# Edits to an antibody Fv against peptidylprolyl isomerase

Target, peptidylprolyl isomerase: MGVTVKSQQPGDGSTYPKPGDKVTMHYTGTLENGKKFDSSVDRGQPFAVTIGVGQVIKGWDEGVPQMSLGEKAKLTISGDYAYGDRGYPGLIPPNATLIFDVHLLSVNVRSTRQALNIADSTGKEGCLDCSNG

Starting Fv, numbered sequentially along each chain: VH: QVQLVQSGAEVKKPGSSVKVSCKASGYTFSDYNIHWVRQAPGQGLEWMGEIYPGDGSTDYNQRFKGRVTITADESTSTAYMELSSLRSEDTAVYYCARPPEENKFIIGIWGQGTLVTVSS VL: DIVMTQTPLSLSVTPGQPASISCRSSQSIERRGPHTPLHWYLQKPGQSPQLLIYEVSNRASGVPDRFSGSGSGTDFTLKISRVEAEDVGVYYCMQRLQLPFTFGQGTKLEIK

Computed backbone of the complex, before any changes:
Amino acid sequence: MGVTVKSQQPGDGSTYPKPGDKVTMHYTGTLENGKKFDSSVDRGQPFAVTIGVGQVIKGWDEGVPQMSLGEKAKLTISGDYAYGDRGYPGLIPPNATLIFDVHLLSVNVRSTRQALNIADSTGKEGCLDCSNG
Amino acid sequence: QVQLVQSGAEVKKPGSSVKVSCKASGYTFSDYNIHWVRQAPGQGLEWMGEIYPGDGSTDYNQRFKGRVTITADESTSTAYMELSSLRSEDTAVYYCARPPEENKFIIGIWGQGTLVTVSS
Amino acid sequence: DIVMTQTPLSLSVTPGQPASISCRSSQSIERRGPHTPLHWYLQKPGQSPQLLIYEVSNRASGVPDRFSGSGSGTDFTLKISRVEAEDVGVYYCMQRLQLPFTFGQGTKLEIK
């Protein structure tokens, strides 16, 4: 049924990722039975990604924007928002519910758009940064 | 340190079976899949199958269906690959491999390989 | 089965010069969560394969930064910015998207 975000430690309460933002996080993913299948903590390197644009599972794209900067949360993600009916052979069964412990470490703002500030002052209609893409 | 040490080379007749062992050390054996990959002389790599020793579940390349059996013995931290009904084209080096600790989504740590020669 | 096709099958390179190896898959190698299951291995003469690049573009531990990977969909590339003598061997791409997992046929790199 999608993603449930249960806060474990609050963040700043004001800085929330938006689609297209670059975020970094630490995460540990487990199956419902507790089997760990993935962890950035085990790699010793935070995971960086552009959120909200389909570069990660749907449960992250919808769940991580509900977290503010610095927050630790548990994300419970249904199979259809995760790896689906194919799973990931040898690691994640078909339609498996996944549980992620997530710590949101950074959120990039659209500094190029803010630094330019051209949409409202240049007269370009509705296309501040007309990147097609 | 993580190691996978395989049994020694074997010479087999067509129609017989071979069982290659892969002894694991330096980690919790039940936590990581063991893959089997073979390489015929002068040829590329061919994935044969895998086992998760924690629950014994397996996946096989259907090309070997009915001929390959992969097992694991937790008490000895050893995985086995048995190939039956051997043919001359089964002559190959057989490798076991596992994921690195930090990323279970890849195959990264390899045994030394076991040459199996099938000849009459 | 997903067929992985490498080109060229053989390279002979003067030390210090770049090299590029292409891997084309018969089906799109789609992202599965944060993982894109396309990997590169190097097998040096007389050795077991070793992981070189995982998930398209990530260098494995200990791999020099002269190695890089890129690509998406069905087209993937391994580049070596400056070939060194220690780089000789056979390079394989590999997909882990679906069973059976499959390798390309290999690209042999030699020094001129």
């Amino acid at each position: 049924m999608g993603v449930t975000v249960k806060s474990q430690q609050p963040g700043d309460g004001s800085t929330y990722p938006k689609p297209g933002d670059k975020v970094t996080m630490h995460y540990t993913g487990t199956l419902e039975n507790g089997k760990k299948f993935d962890s950035s903590v085990d790699r010793g390197q935070p995971f960086a990604v552009t959120i909200g644009v389909g570069q990660v599972i749907k449960g992250w794209d919808e769940g991580v924007p509900q977290m503010s900067l610095g927050e630790k949360a548990k994300l419970t993600i249904s199979g259809d928002y995760a790896y689906g009916d194919r799973g990931y052979p040898g690691l994640i069964p078909p339609n498996a519910t996944l549980i992620f412990d997530v710590h949101l470490l950074s959120v990039n703002v659209r500094s190029t758009r803010q630094a330019l500030n051209i949409a409202d002052s240049t007269g370009k209609e509705g296309c501040l940064d007309c990147s097609n893409g | 340190q993580v190691q996978l040490v395989q049994s020694g080379a074997e010479v087999k007749k067509p129609g017989s079976s071979v069982k290659v062992s892969c002894k694991a050390s330096g980690y919790t054996f039940s936590d990581y899949n063991i893959h089997w990959v073979r390489q015929a002389p002068g040829q590329g790599l061919e994935w044969m199958g895998e086992i998760y020793p924690g629950d014994g579940s397996t996946d096989y390349n259907q090309r070997f269906k009915g001929r390959v059996t992969i097992t694991a013995d937790e008490s000895t931290s050893t995985a086995y690959m048995e190939l039956s009904s051997l043919r001359s084209e089964d002559t190959a080096v057989y490798y076991c491999a596992r994921p690195p600790e930090e990323n279970k989504f890849i195959i990264g740590i390899w045994g030394q390989g076991t040459l199996v020669t099938v000849s009459s | 089965d997903i067929v992985m096709t490498q080109t060229p099958l053989s390279l002979s390179v003067t030390p210090g010069q770049p090299a590029s190896i292409s891997c084309r898959s018969s089906q799109s190698i789609e992202r599965r969560g944060p993982h894109t299951p396309l990997h590169w291995y190097l097998q040096k003469p007389g050795q077991s394969p070793q992981l070189l690049i995982y998930e398209v573009s990530n260098r494995a531990s200990g791999v020099p930064d002269r190695f890089s990977g890129s690509g998406s969909g069905t087209d993937f590339t391994l580049k070596i910015s400056r070939v060194e003598a220690e780089d000789v061997g056979v390079y394989y791409c590999m997909q882990r998207l679906q069973l059976p997992f499959t390798f390309g046929q290999g690209t042999k790199l030699e020094i001129k």

All structures and binding effects described here come from computation, not experiment.

## Round 1: light Gly33Leu

Should light Gly33Leu be made, recognition of the target is predicted to improve. The CDR-L1 glycine only grazes target Gln55, Val56, Ile57 and Tyr83. Leucine rests against target Gln55, and their backbones form a hydrogen bond, suggesting that the added side chain helps seat the loop. This design becomes the reference.

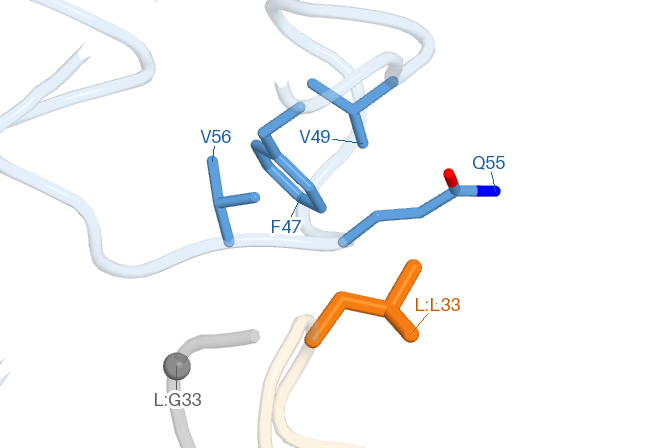
Light Gly33Leu near target Phe47, Gln55 and Val56, with the old binder laid onto the new pose (old side chain gray, new orange, target residues blue). Dashes in these pictures mark polar contacts in a single prediction; the text follows the consensus of the predictions, so the two can differ.

## Round 2: heavy Phe105Glu and light Arg31Lys/Arg96Lys/Leu97Pro

Model output for these edits: greatly impaired binding, with no reliable placement of the Fv. In the reference, heavy Phe105 of CDR-H3 sits among target Phe37, Asp38, Tyr88, Leu91 and Ile92. A carboxylate probably suits this largely nonpolar patch and its aspartate poorly, although the light edits may share the blame. The reference stands.

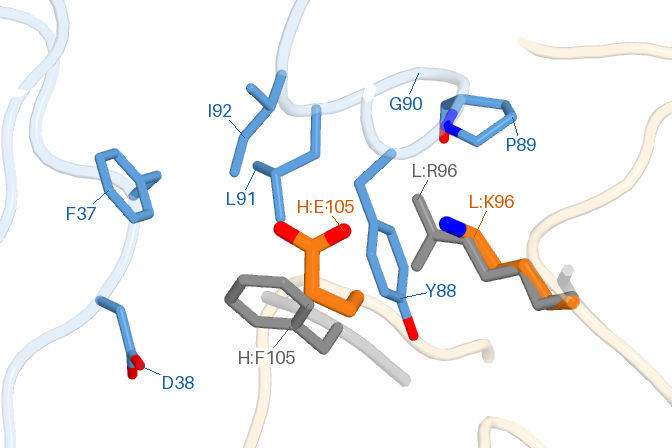
Heavy Phe105Glu and light Arg96Lys, laid onto the reference pose, with target Phe37, Asp38, Tyr88 and Pro89.

## Round 3: light Leu97Ser

The thing to know about light Leu97Ser is that it weakens the predicted interaction here. The CDR-L3 leucine lightly touches target Arg86 and Pro89, whereas serine reaches only Arg86. Light His35 also loses its backbone hydrogen bond to target Tyr88, so the cost may be indirect. Leucine stays.

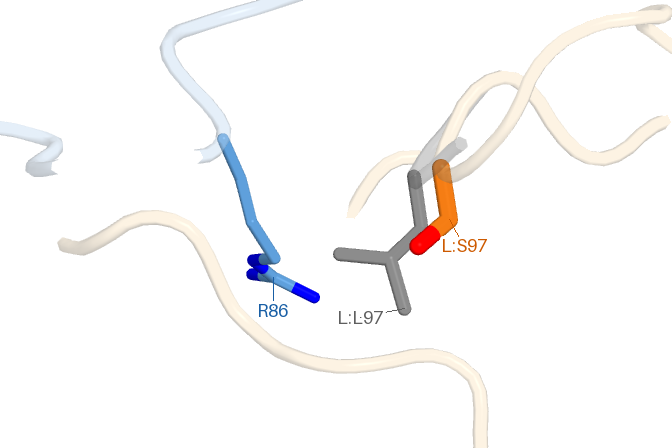
Light Leu97Ser beside target Arg86.

## Round 4: heavy Lys104Leu

Should heavy Lys104Leu be made, recognition is expected to deteriorate. The CDR-H3 lysine hydrogen-bonds to the backbone of target Lys36 and leans on target Leu91. Leucine keeps the latter contact and adds target Phe37, but cannot make the bond, and light Arg96 loses its packing against target Tyr88. The extra nonpolar contact apparently fails to repay these losses, and the edit is not kept.

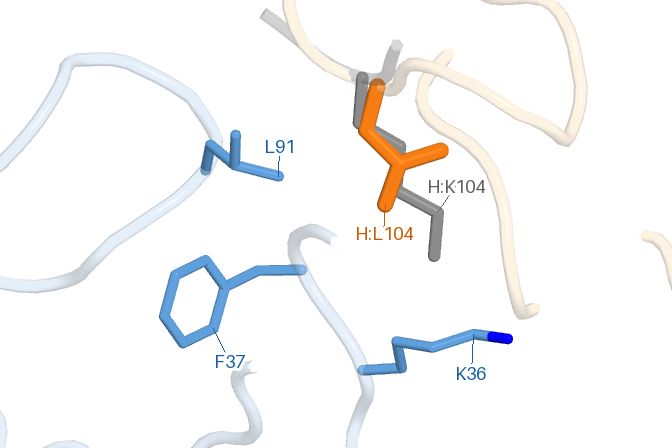
Heavy Lys104Leu with target Lys36, Phe37 and Leu91.

## Round 5: heavy Asn33Glu/Glu50Gln/Glu102Tyr and light Arg32Phe

Model output for this combination: impaired binding. Light Arg32 lies near the like charge of target Arg86 and bonds to the backbone of target Gly87; phenylalanine instead meets target Val56 and Ile57. Heavy Tyr102 adds a backbone hydrogen bond with target Arg43, and heavy position 50 stays peripheral. However, the bonds from heavy Asn33 to target Gly90 and from light His35 to target Tyr88 disappear, which may outweigh the gains. The reference is unchanged.

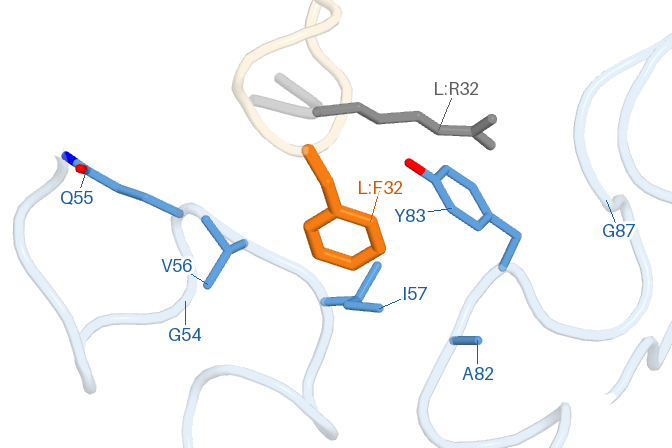
Light Arg32Phe with target Val56, Ile57, Tyr83 and Gly87.

## Round 6: light Leu33Ile/Pro37Gly/Arg96Glu/Leu99Pro

The main point about this set is that it sharply weakens the modelled interaction, leaving no dependable pose. In the reference, light Arg96 lies against target Tyr88 and bonds to the backbone of target Pro89, a residue that light Leu99 also contacts. Charge reversal could disrupt this arrangement, and removing or adding proline could reshape either loop. None of the edits is retained.

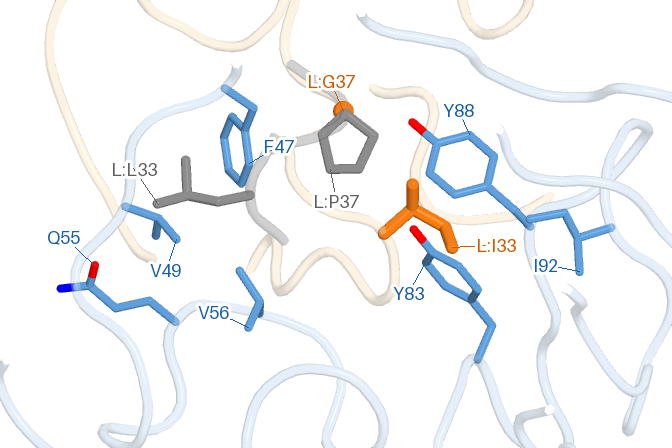
Light Leu33Ile/Pro37Gly, laid onto the reference pose, with target Phe47, Gln55 and Tyr88.

## Round 7: heavy Tyr52Lys and light Arg31Tyr/Pro37Ser/Arg96Phe

Should these edits be made, predicted recognition deteriorates severely. No trustworthy pose emerges, so only the old contacts offer clues. Heavy Tyr52 rests against target Lys35, where another lysine might be repelled, and phenylalanine at light 96 has no side-chain donor for the backbone of target Pro89. The reference holds.

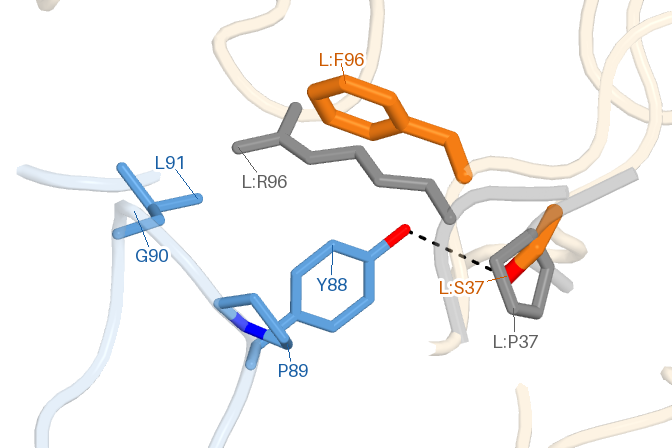
Light Pro37Ser/Arg96Phe with target Tyr88, Pro89, Gly90 and Leu91.

## Round 8: heavy Asp59Leu and light His35Lys/Leu97Gln/Phe101Ile

Model output for this group: strongly impaired binding and an uncertain pose. Light His35 normally fits against target Asp38 and Tyr88, hydrogen-bonding with each, while light Phe101 meets target Pro89. Flexible lysine and smaller isoleucine may fail to reproduce the fit of these rings, but no edit is isolated. All are discarded.

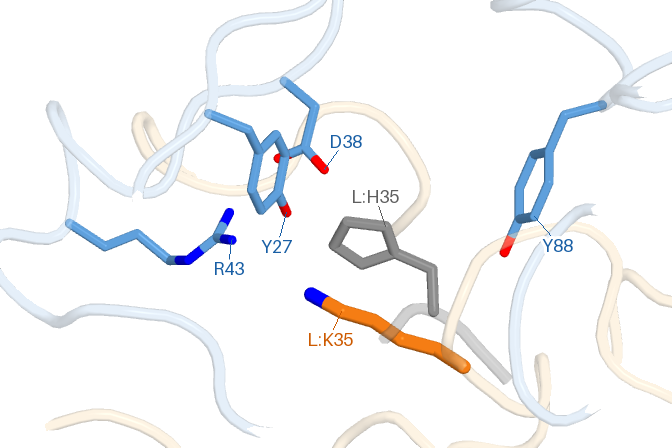
Light His35Lys, laid onto the reference pose, with target Tyr27, Asp38, Arg43 and Tyr88.

## Round 9: heavy Asp55Glu

The thing to know about heavy Asp55Glu is that it greatly weakens the computed interaction. Neither acid makes lasting contact with the target from this CDR-H2 position. Nearby heavy Tyr52 leaves target Lys35 to touch and hydrogen-bond with target Gly90. This hints at a loop rearrangement, but the contacts do not explain so large a loss. Aspartate remains.

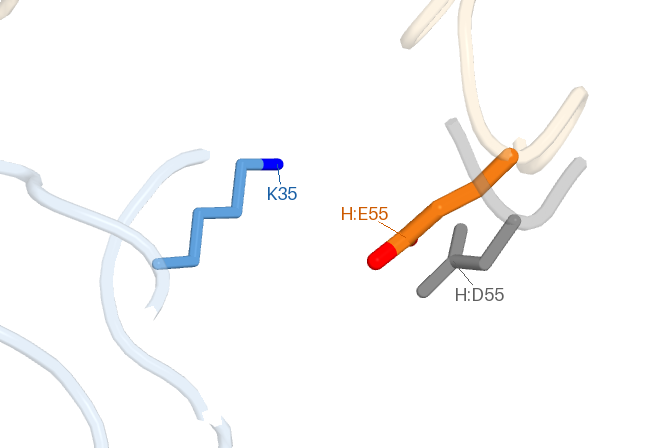
Heavy Asp55Glu with target Lys35.

## Round 10: light Leu33Trp

Should light Leu33Trp be made, recognition is predicted to decline. Tryptophan preserves the backbone bond with target Gln55 but shifts its packing to target Phe47 and Val56, while light Pro34 gains contact with target Tyr27. The loss is not obvious from these contacts; leucine may simply fit better against target Gln55. It stays in the reference.

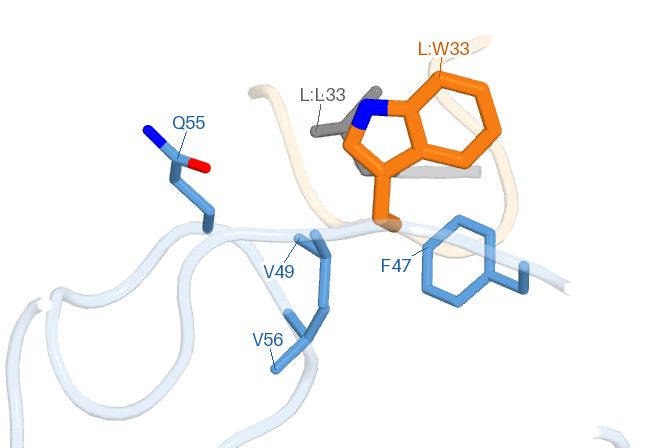
Light Leu33Trp with target Phe47, Val49, Gln55 and Val56.

## Round 11: heavy Tyr52Asp/Pro100Leu/Lys104Ser and light Leu33Gly

Model output for these edits: much poorer binding, without a credible pose. Glycine undoes the edit that helped in round 1. The shorter side chains at heavy 52 and 104 may also fail to reach target Lys35, Lys36 and Leu91, and replacing heavy Pro100 could loosen CDR-H3. The set is dropped.

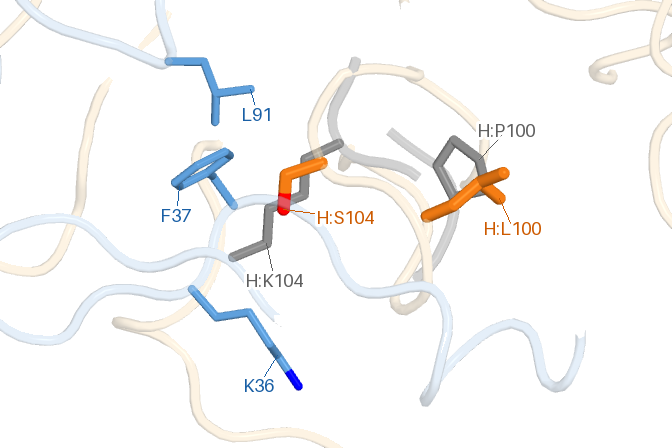
Heavy Pro100Leu/Lys104Ser with target Lys36, Phe37 and Leu91.

## Round 12: heavy Asn33His

What matters about heavy Asn33His is that it weakens the predicted interaction. Both residues hydrogen-bond from CDR-H1 to the backbone of target Gly90, and histidine also presses against that glycine. The contacts do not account for the result, though a compact amide may be easier to accommodate. Asparagine is kept.

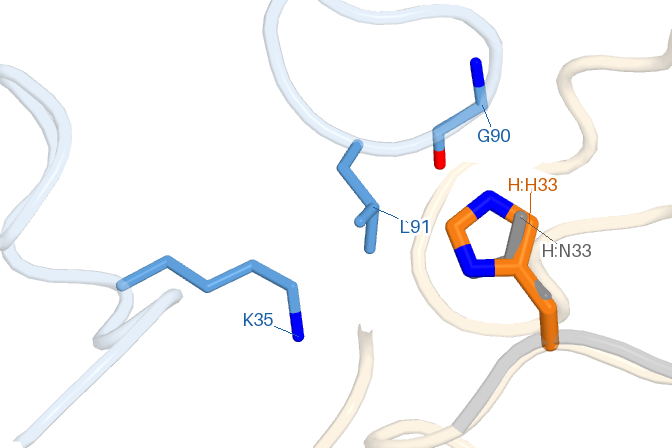
Heavy Asn33His with target Lys35, Gly90 and Leu91.

## Round 13: heavy Lys104Leu and light Arg32Tyr/Thr36Asn/Gln98Glu

Should these edits be made together, recognition is expected to improve. Tyrosine at light 32 removes a positive charge near target Arg86 and settles against target Val56, Ile57 and Tyr83. Light Arg31 takes over the bond to the backbone of target Gly87, bonds to that of Tyr83 and lies along Tyr88. Light Asn36 and Glu98 only brush the target. Heavy Leu104 again trades the bond to target Lys36 for contact with Phe37, and heavy Phe105 loses target Ile92.

Because heavy Lys104Leu alone is unfavorable in round 4, the gain plausibly comes from the light edits, though none is isolated. The whole set enters the reference.

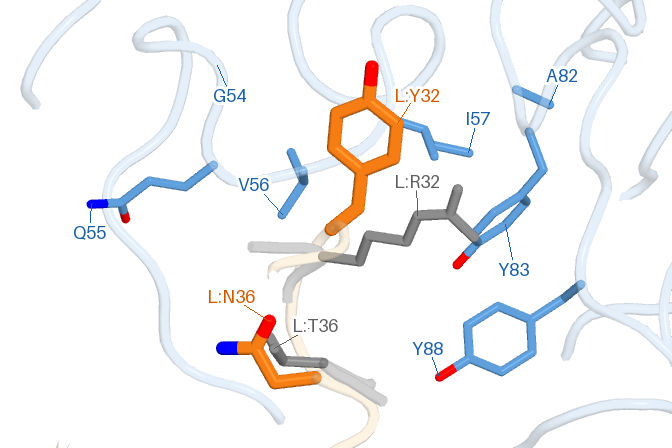
Light Arg32Tyr/Thr36Asn with target Val56, Ile57, Tyr83 and Tyr88.

## Round 14: light Leu97Ser

Model output for light Leu97Ser on this reference: improved binding, in contrast to round 3. Here leucine lies against target Arg86, whereas serine only skims it and Pro89. The bond from light Arg31 to target Tyr83 and the packing of light Arg96 against target Tyr88 are lost, so the gain is not evident from these changes. Possibly the smaller residue gives light Glu98, absent in round 3, access to target Arg86, since they form a salt bridge in the resulting model. Serine is carried forward.

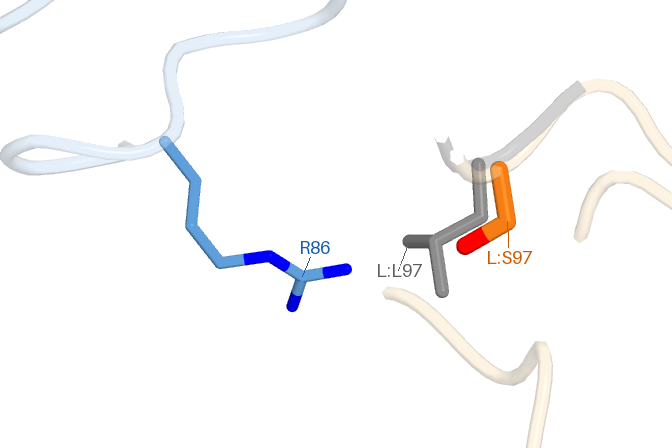
Light Leu97Ser beside target Arg86.

## Round 15: heavy Glu102Gln and light Tyr32Arg/Leu33Asn/Arg96Asn

The thing to know about this set is that it greatly weakens the modelled interaction and shifts the pose. Light Arg32 contacts target Gln55 and Val56 but gives up Ile57 and Tyr83. Light Asn33 keeps the backbone bond with target Gln55 without leucine's packing, and light Asn96 loses the bond to target Pro89. Heavy Gln102 holds target Arg43 but not Asp42. Several losses probably add up, and the reference stands.

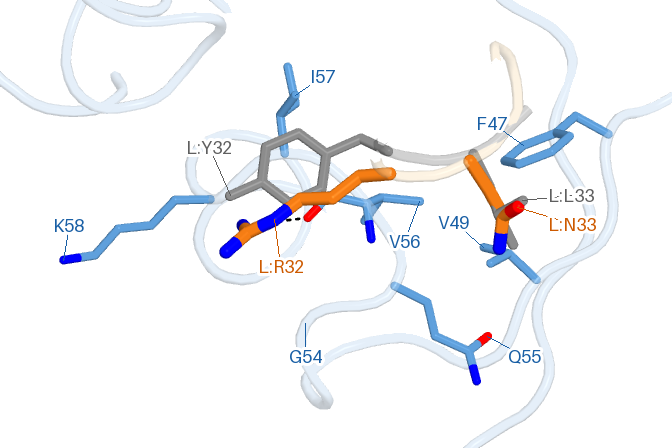
Light Tyr32Arg/Leu33Asn with target Phe47, Gln55, Val56 and Ile57.

## Round 16: light Arg96Asn

Should light Arg96Asn be made alone, predicted recognition deteriorates sharply. Arginine bonds to the backbone of target Pro89 and rests on Leu91, while asparagine only grazes target Tyr88 and Pro89, presumably for lack of reach. Light Leu33 also loses target Phe47, and a new bond from light Ser97 to target Arg86 does not compensate. This edit could explain much of round 15. Arginine is retained.

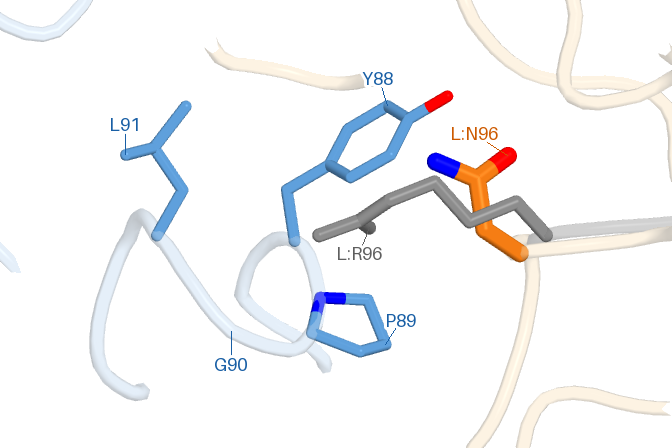
Light Arg96Asn with target Tyr88, Pro89, Gly90 and Leu91.

## Heavy Lys104Leu and light Arg32Tyr/Gly33Leu/Thr36Asn/Leu97Ser/Gln98Glu

The best design is the reference from round 14. It is predicted to bind far better than the starting Fv, and its interface is modelled with confidence.

Final sequence: VH: QVQLVQSGAEVKKPGSSVKVSCKASGYTFSDYNIHWVRQAPGQGLEWMGEIYPGDGSTDYNQRFKGRVTITADESTSTAYMELSSLRSEDTAVYYCARPPEENLFIIGIWGQGTLVTVSS VL: DIVMTQTPLSLSVTPGQPASISCRSSQSIERYLPHNPLHWYLQKPGQSPQLLIYEVSNRASGVPDRFSGSGSGTDFTLKISRVEAEDVGVYYCMQRSELPFTFGQGTKLEIK

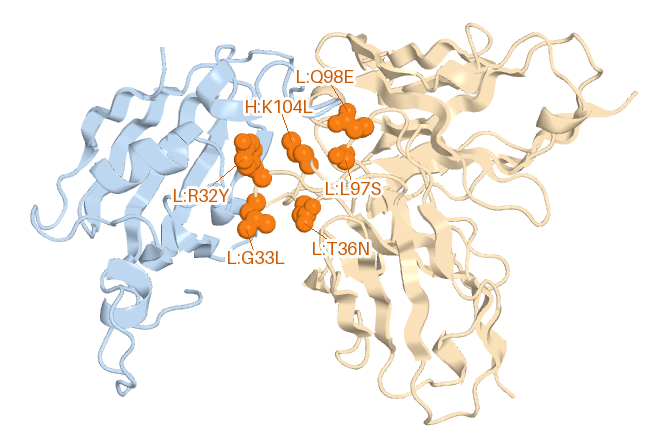
The whole complex, with the target pale blue, the binder pale orange and side chains that differ from the start as orange spheres.

The predictions favor a binder that surrounds the target loop from Arg86 to Leu91. Light 96 calls for a long hydrogen-bond donor, and every variant lacking its arginine fares far worse. Nonpolar light Leu99 and Phe101 cover target Pro89, while compact heavy Asn33 bonds to target Gly90. The rings of heavy Phe105 and light His35 both span target Asp38 and Tyr88, although neither is edited alone.

In CDR-L1, the models prefer leucine to glycine or tryptophan at light 33, against target Phe47 and Gln55. They also favor a combination with tyrosine at light 32, on target Val56, Ile57 and Tyr83, and an acid at light 98, facing target Arg86. A small serine at light 97 helps in that setting.

The predictions argue against shortening light Arg96, enlarging heavy Asn33 or lengthening heavy Asp55, even though the last makes no steady target contact. More tentatively, they disfavor charge at heavy 105 and adding or removing loop prolines. Extra contact alone does not ensure better predicted binding, and the same edit can help or harm depending on its neighbors.